Designing a minibinder against 2-oxoacid:ferredoxin oxidoreductase subunit gamma

The target is 2-oxoacid:ferredoxin oxidoreductase subunit gamma from Candidatus Ratteibacteria, or possibly one domain of it.

Target sequence: MKSITSKIIIGGVGGQGVLTLGKLLAYAGMGEKREVSCLPSYGAEMRGGYAFCTLIISTEEIFSPVVSQADIGIFMDRSSLEKFKERIEKNGTILINSSLIKDKFPHRNLKVMRIPATKLAEKIGDVRVANIIMAGALLKILQLQKKKFLSSESLKEALKEVLPAKPELINLNKKAIEEGEKISFSL

Starting binder: MSKSEKLVEKYKKKLQKLIEKVNDGSEKDFEKVLKKIIKLAEKEDAKFAKKMMSLLTAANAKILMKNDKAYEKMQGLFKDAFMKLEELLKEKSQ

Predicted structure:
């Protein structure tokens, strides 16, 4: 089996949505029997309202949780994109919440995937699931990259690990994952 | 199994037990184990230090998943341990 690793930076504001997304992806990766690392920001790093999480998912043992350069970025807002975009490797992929990041940024030969996550979350019924829509979009991107780290099933099963045990909340977030999976990306 | 591999397995089990019962009062228990791991990594070869880095990386992720409050209290301990292990690995590779 070929060794495959993805290093992911997730950025946003308000910490809770970013950490929840990082934990969801980590739990889903563990559900697929992958090695995972999740290192969220705390303390002084949270000053200025930023939240970020670095995630590693791998078929092999993870040597260090430290991510200096990531191959995938997920950015919920403009300020986190601007703060962390230089930590995305050349020819890396970024997924941006196009509801909040309106500008077009062909920068450093990055592959930019635009997800109207906040607008889709509003249509589903709760803007707070915008982060979970991004998880579904990430699944689609990983499938296109032929990286079998996650599945729709592992993401959905992981929801109960990061959300309160309320059926209506779980079902809402399952819809959010599905909406992210349906997003059609232009080449 | 070599003595180094037996040490790795010993601390893997110690970490698993601590994680199973992790709470926001667990900081001192993890500190004691981390200090012992660092002392051993100073004496052992790079292969041991790499294995310890990997075990701590997995433990850190599991603690975060099981108990946010405990993780917040211990993040400094784990970050310090990662930094020390990285420094040791750089020294051992020269």
């Amino acid at each position: 089996m070929k060794s495959i690793t993805s290093k992911i930076i997730i950025g946003g504001v308000g910490g809770q949505g970013v950490l929840t997304l990082g934990k969801l992806l980590a739990y889903a990766g563990m559900g697929e029997k992958r090695e995972v690392s999740c290192l969220p920001s705390y303390g002084a790093e949270m000053r200025g309202g930023y939240a970020f999480c670095t995630l590693i998912i791998s078929t092999e043992e993870i040597f260090s949780p430290v991510v200096s350069q990531a191959d995938i970025g997920i950015f919920m807002d403009r300020s986190s994109l601007e703060k962390f975009k230089e930590r995305i490797e050349k020819n890396g992929t970024i997924l941006i919440n196009s509801s909040l990041i309106k500008d077009k940024f062909p920068h450093r030969n990055l592959k930019v995937m635009r997800i109207p996550a906040t607008k889709l979350a509003e249509k589903i019924g709760d803007v707070r699931v915008a982060n979970i829509i991004m998880a579904g979009a990430l699944l689609k991107i990983l499938q296109l990259q032929k990286k079998k780290f996650l599945s729709s099933e592992s993401l959905k099963e992981a929801l109960k690990e990061v959300l309160p045990a309320k059926p209506e909340l779980i079902n809402l977030n399952k819809k959010a994952i599905e909406e992210g999976e349906k997003i059609s990306f232009s080449l | 199994m070599s003595k180094s591999e037996k040490l790795v397995e010993k601390y893997k089990k110690k970490l698993q037990k601590l994680i199973e019962k992790v709470n926001d009062g667990s900081e001192k228990d993890f500190e004691k184990v981390l200090k012992k791991i660092i002392k051993l990594a100073e004496k052992e070869d790079a292969k041991f230090a790499k294995k310890m880095m990997s075990l701590l990386t997995a433990a850190n992720a599991k603690i975060l998943m099981k108990n946010d409050k405990a993780y917040e209290k211990m993040q400094g301990l784990f970050k310090d341990a990662f930094m020390k292990l990285e420094e040791l690995l750089k020294e051992k590779s020269q």

All structures and effects on binding here are computed estimates, untested by experiment.

1. With A61I, would the binder be predicted to hold the target more firmly? Result: Yes, more firmly. On binder helix 3, Ala61 only grazes target Val36 and Cys38, whereas Ile61 packs against target Ser37 and Cys38. The larger side chain plausibly fills space over this strand, although a salt bridge from binder Lys51 to target Glu61 disappears. This variant becomes the parent, the design that receives subsequent mutations.

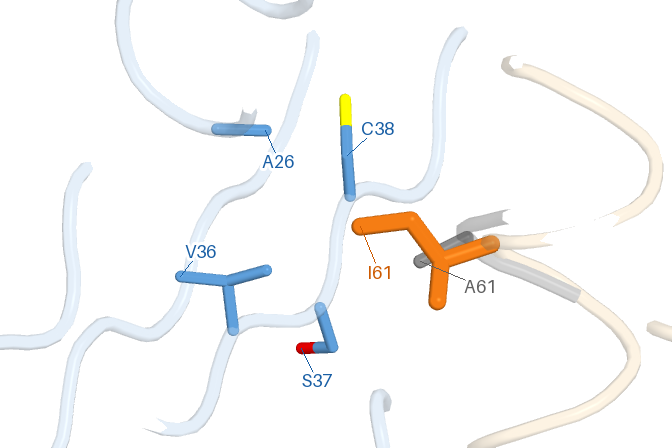
A61I near target Ala26, Val36, Ser37 and Cys38, with the old side chain gray, the new one orange and target residues blue. Each close-up shows one of several predicted models, with close polar atoms joined by dashes; the discussion ignores those that don't recur across predictions.

2. Is L64V a predicted upgrade? Result: No, more of a sidegrade. Leu64, on binder helix 3, rests against target Lys23, Cys38 and Pro40, and the shorter valine reaches only the proline. Binder Phe82 gains contact with target Val66, which may offset the loss. The parent keeps leucine.

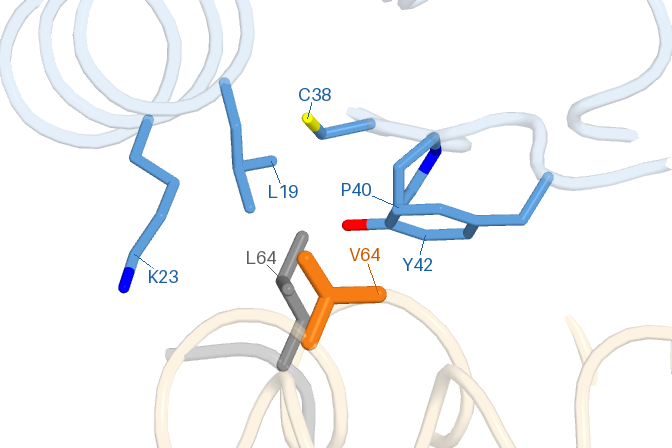
L64V beside target Lys23, Cys38 and Pro40.

3. Do K50I and M53F together improve predicted binding? Result: No, they make it far worse. In the parent, both helix 3 residues lie against target Phe63, and binder Met53 also meets target Ser64. The variant has no reliable bound arrangement, so its contacts cannot be read. Stiffer side chains may fit poorly here, but neither mutation can be singled out. Both are dropped.

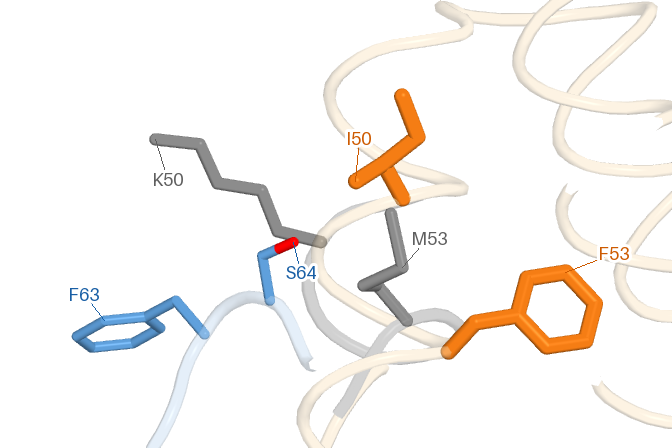
K50I and M53F near target Phe63 and Ser64.

4. By our best estimate, does E86D strengthen, weaken or preserve binding? Result: It weakens it, by this estimate. Glu86, on binder helix 4, hydrogen-bonds to Ser64 in a target loop, while Asp86 makes no lasting contact. Aspartate has the same charge but is one carbon shorter, suggesting that reach matters. Glutamate stays.

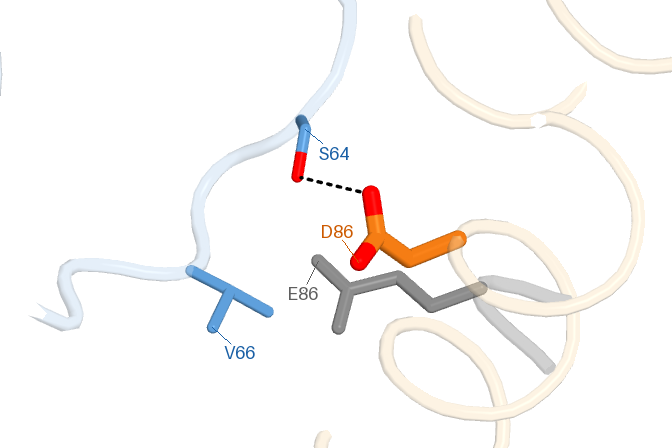
E86D beside target Ser64 and Val66.

5. Would E86Y give the binder a firmer modelled hold? Result: No, a far weaker one. Tyrosine gives up the hydrogen bond to target Ser64 and merely brushes that residue and target Phe63. As with aspartate, two hydrogen bonds from binder helix 3 to the target backbone also vanish. The site seems to want glutamate's particular length and polar tip, and the parent is unchanged.

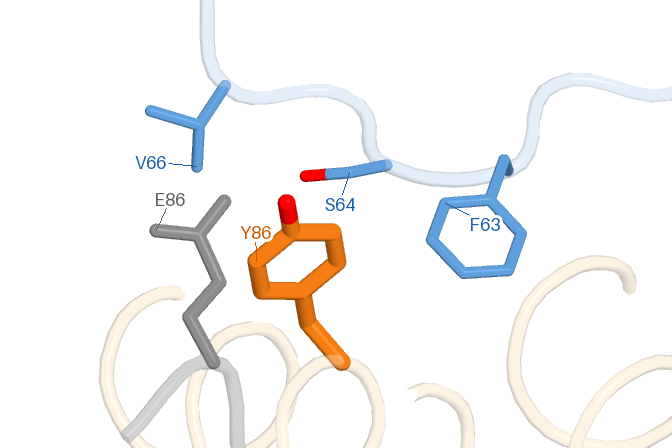
E86Y near target Phe63, Ser64 and Val66.

6. Does T57V count as a predicted upgrade? Result: No, a sidegrade. Thr57, on binder helix 3, packs against target Ile62 and Pro65 and hydrogen-bonds to the backbone of target Phe63. Valine, similar in size but without a hydroxyl, loses that bond and contacts target Ser37 and Ile62. Nonpolar packing may roughly repay the lost bond. Threonine remains.

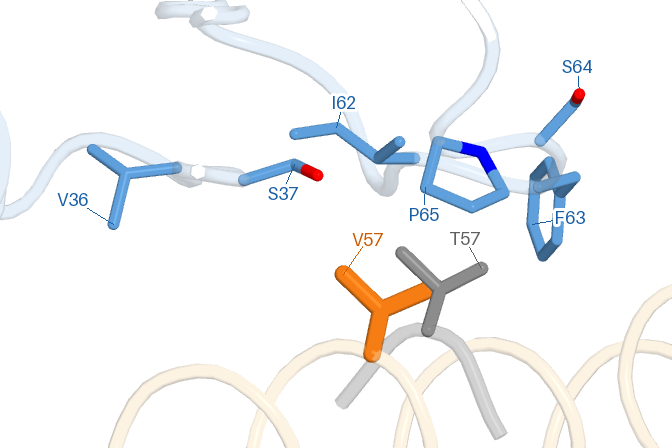
T57V among target Ser37, Ile62, Phe63 and Pro65.

7. Is D68A expected to improve binding? Result: No, it makes binding worse. Asp68, on binder helix 4, forms a salt bridge with Lys23 on a target helix. Small, uncharged alanine scarcely reaches that lysine. No other contact changes, so the missing charge pair is the likely cause. The mutation is discarded.

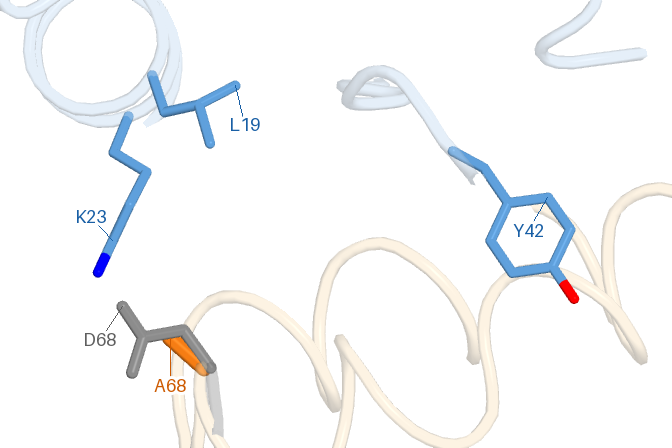
D68A near target Leu19, Lys23 and Tyr42.

8. What is our estimate for T57I: stronger, weaker or unchanged binding? Result: Stronger, by this estimate. Isoleucine sacrifices threonine's backbone hydrogen bond but packs against target Ser37, Ile62 and Pro65 together. One carbon larger than valine, it probably fills this largely nonpolar spot better. Elsewhere, binder Tyr71 gains a hydrogen bond to the target backbone while binder Asn60 and Met65 lose theirs. The new parent carries A61I and T57I.

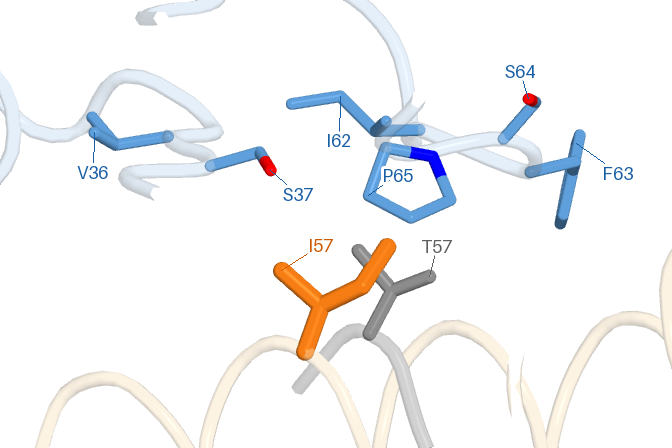
T57I among target Ser37, Ile62, Phe63 and Pro65.

9. With K79M, would the modelled binder hold on more firmly? Result: No, about as firmly as before. In this parent, Lys79 on helix 4 has no stable contact with the target, and methionine only skims target Leu39 and Val66. Little seems to be lost with the charge or gained from the nonpolar chain. Lysine stays.

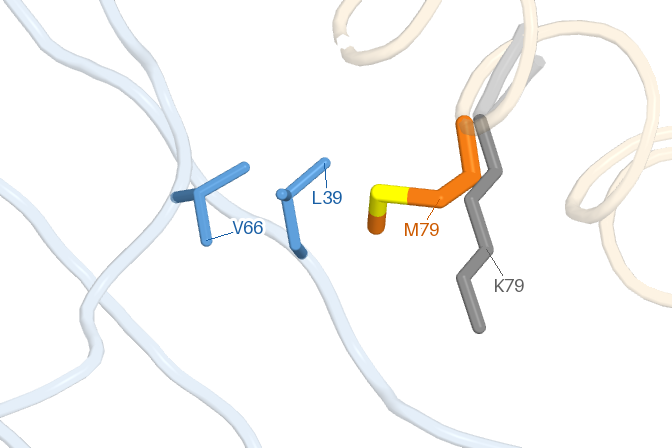
K79M near target Leu39 and Val66.

10. Is Q75K an upgrade in the predictions? Result: No, another sidegrade. On binder helix 4, glutamine and lysine both lie against Tyr42 in a target loop, and the added charge finds no partner. Binder Tyr71 and Glu72 lose contact with that tyrosine, at no evident cost. The parent keeps glutamine.

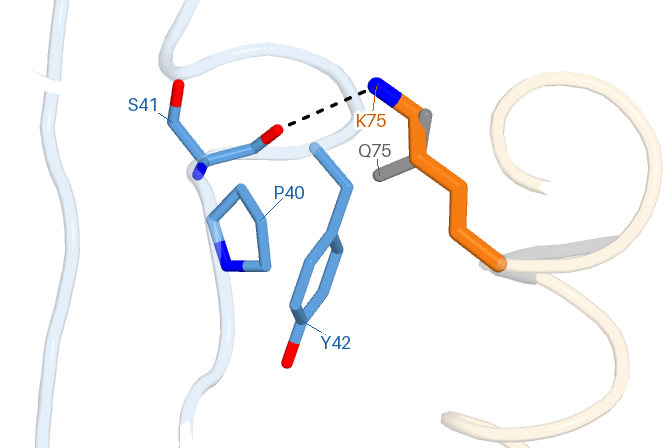
Q75K beside target Pro40, Ser41 and Tyr42.

11. Does Q75R improve computed binding? Result: No, it is roughly neutral. Arginine also rests on target Tyr42 without forming a salt bridge. Binder Asn60 regains a hydrogen bond to the target backbone as binder Tyr71 loses one. Several long polar side chains apparently serve equally well at position 75, and glutamine remains.

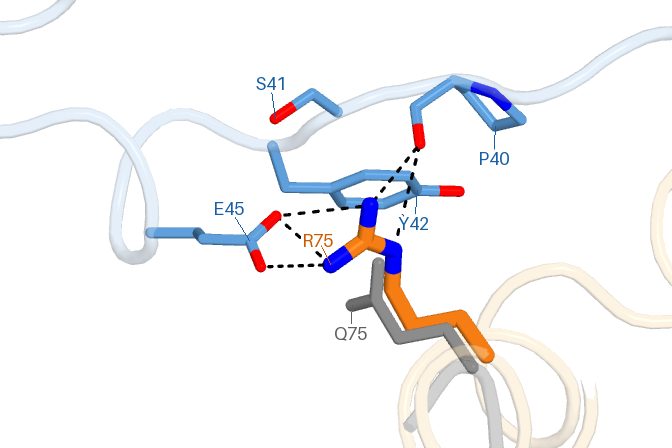
Q75R near target Pro40, Tyr42 and Glu45.

12. Should we estimate that N60W strengthens, weakens or preserves binding? Result: It weakens it, by this estimate. At this helix 3 position, asparagine and tryptophan both make only glancing contact with target Cys38 and Leu39. The large ring adds no real packing, but the contacts do not explain the decline. Asparagine is kept.

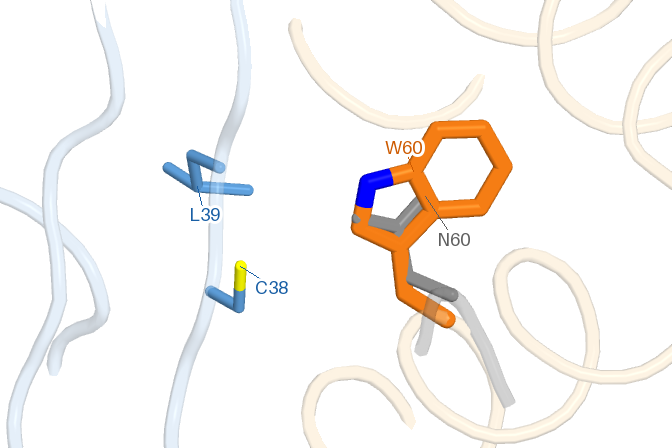
N60W beside target Cys38 and Leu39.

13. Would I57S tighten the binder's predicted hold? Result: No, it loosens it greatly. Serine retains contact with target Pro65 but loses target Ser37 and Ile62, and binder Lys50 comes away from target Phe63. With serine poorest, threonine and valine level, and isoleucine ahead, position 57 appears to reward filling the space. Isoleucine stays.

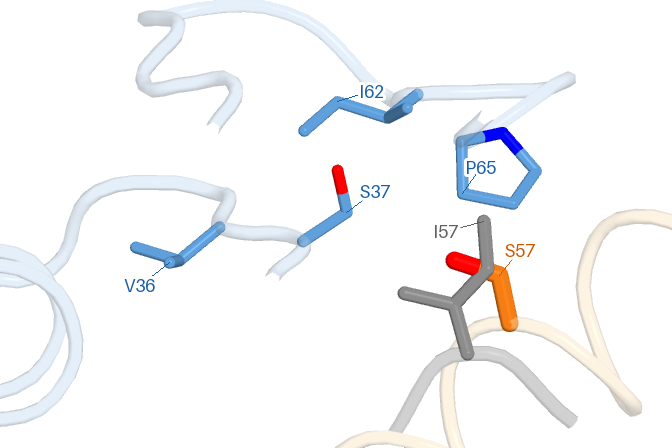
I57S among target Val36, Ser37, Ile62 and Pro65.

14. Are M53L and Q75K together a predicted upgrade? Result: No, a large downgrade. In the parent, binder Met53 packs against target Phe63 and Pro65, and binder Gln75 against target Tyr42. The variant yields no trustworthy placement on the target. Since Q75K alone is neutral on this same parent, suspicion falls on M53L, perhaps because branched leucine cannot follow methionine's flexible path. A combined effect remains possible, and neither mutation is kept.

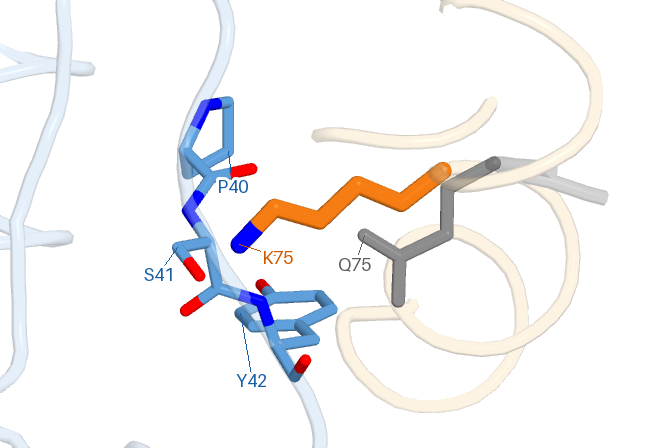
Q75K near target Pro40, Ser41 and Tyr42, with the variant laid onto the parent's pose.

15. Do I61A and D68E together improve modelled binding? Result: Yes. Returning binder position 61 to alanine reduces packing on target Met30, Val36 and Ser37 to light contact in that region. Binder Glu68 keeps the salt bridge to target Lys23, adds packing against target Leu19 and Tyr42, and hydrogen-bonds to the tyrosine. Binder Ile57 also spreads onto target Phe63 and Ser64. Glutamate's extra reach is a plausible explanation, but neither mutation is tested alone on this parent. Both carry forward.

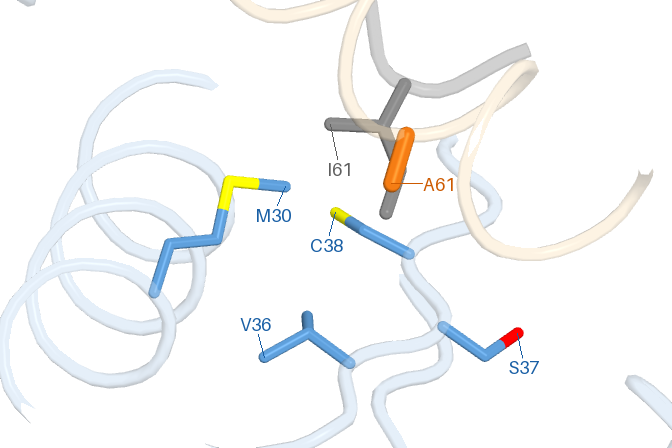
I61A near target Met30, Val36, Ser37 and Cys38.

16. Is K79L estimated to strengthen, weaken or preserve binding? Result: It preserves it, by this estimate. Neither lysine nor leucine keeps a consistent contact with the target, although binder Gln75 gains a hydrogen bond to the backbone of target Pro40. As with methionine, a nonpolar side chain seems to find little to grip here. The parent stands.

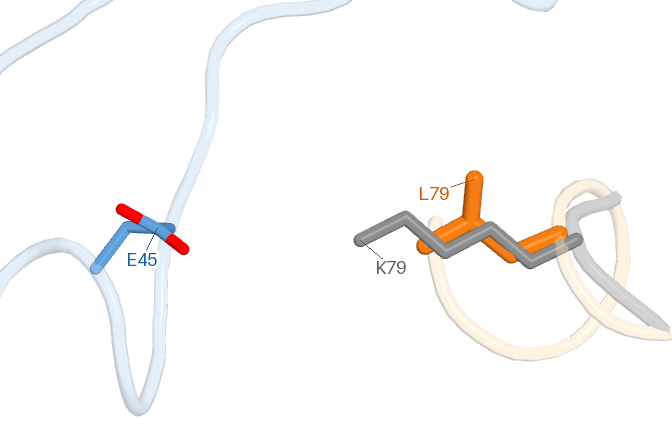
K79L near target Glu45.

The best design overall is variant 15, which differs from the start only by T57I and D68E. Its interface is modelled with confidence, and it is predicted to bind far better than the starting binder.

Final binder: MSKSEKLVEKYKKKLQKLIEKVNDGSEKDFEKVLKKIIKLAEKEDAKFAKKMMSLLIAANAKILMKNEKAYEKMQGLFKDAFMKLEELLKEKSQ

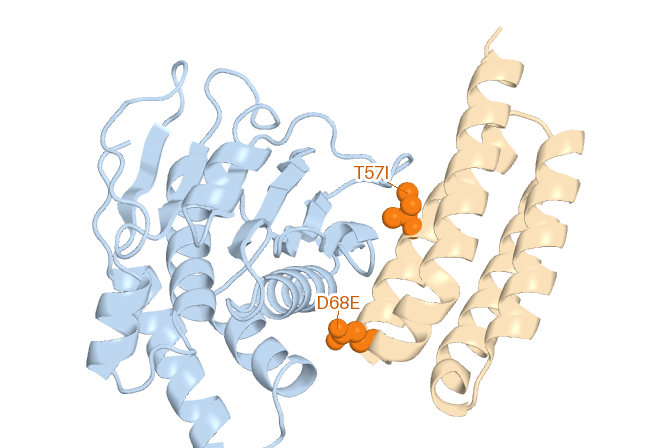
The final complex, with the target pale blue, the binder pale orange and side chains that differ from the start as orange spheres.

What does this target want from a binder? The predictions favor isoleucine at binder position 57, filling the space between target Ser37 and the loop from Ile62 to Pro65. They favor an acid at binder position 68 to pair with target Lys23, with glutamate also reaching target Tyr42, and glutamate at binder position 86 to reach target Ser64. Binder Met53 and Lys50, against target Phe63, are best retained, though the evidence comes only from paired mutations.

Binder Leu64 and Met65 supply nonpolar packing around target Lys23, and binder Tyr71, Glu72 and Gln75 cover target Tyr42. The substitutions tried at binder positions 64, 75 and 79 make little predicted difference. Isoleucine at 61 helps the starting design in the model, but the best design does without it. The predictions argue against serine at binder position 57, tryptophan at 60, removing the acid at 68, and either a shorter acid or tyrosine at 86.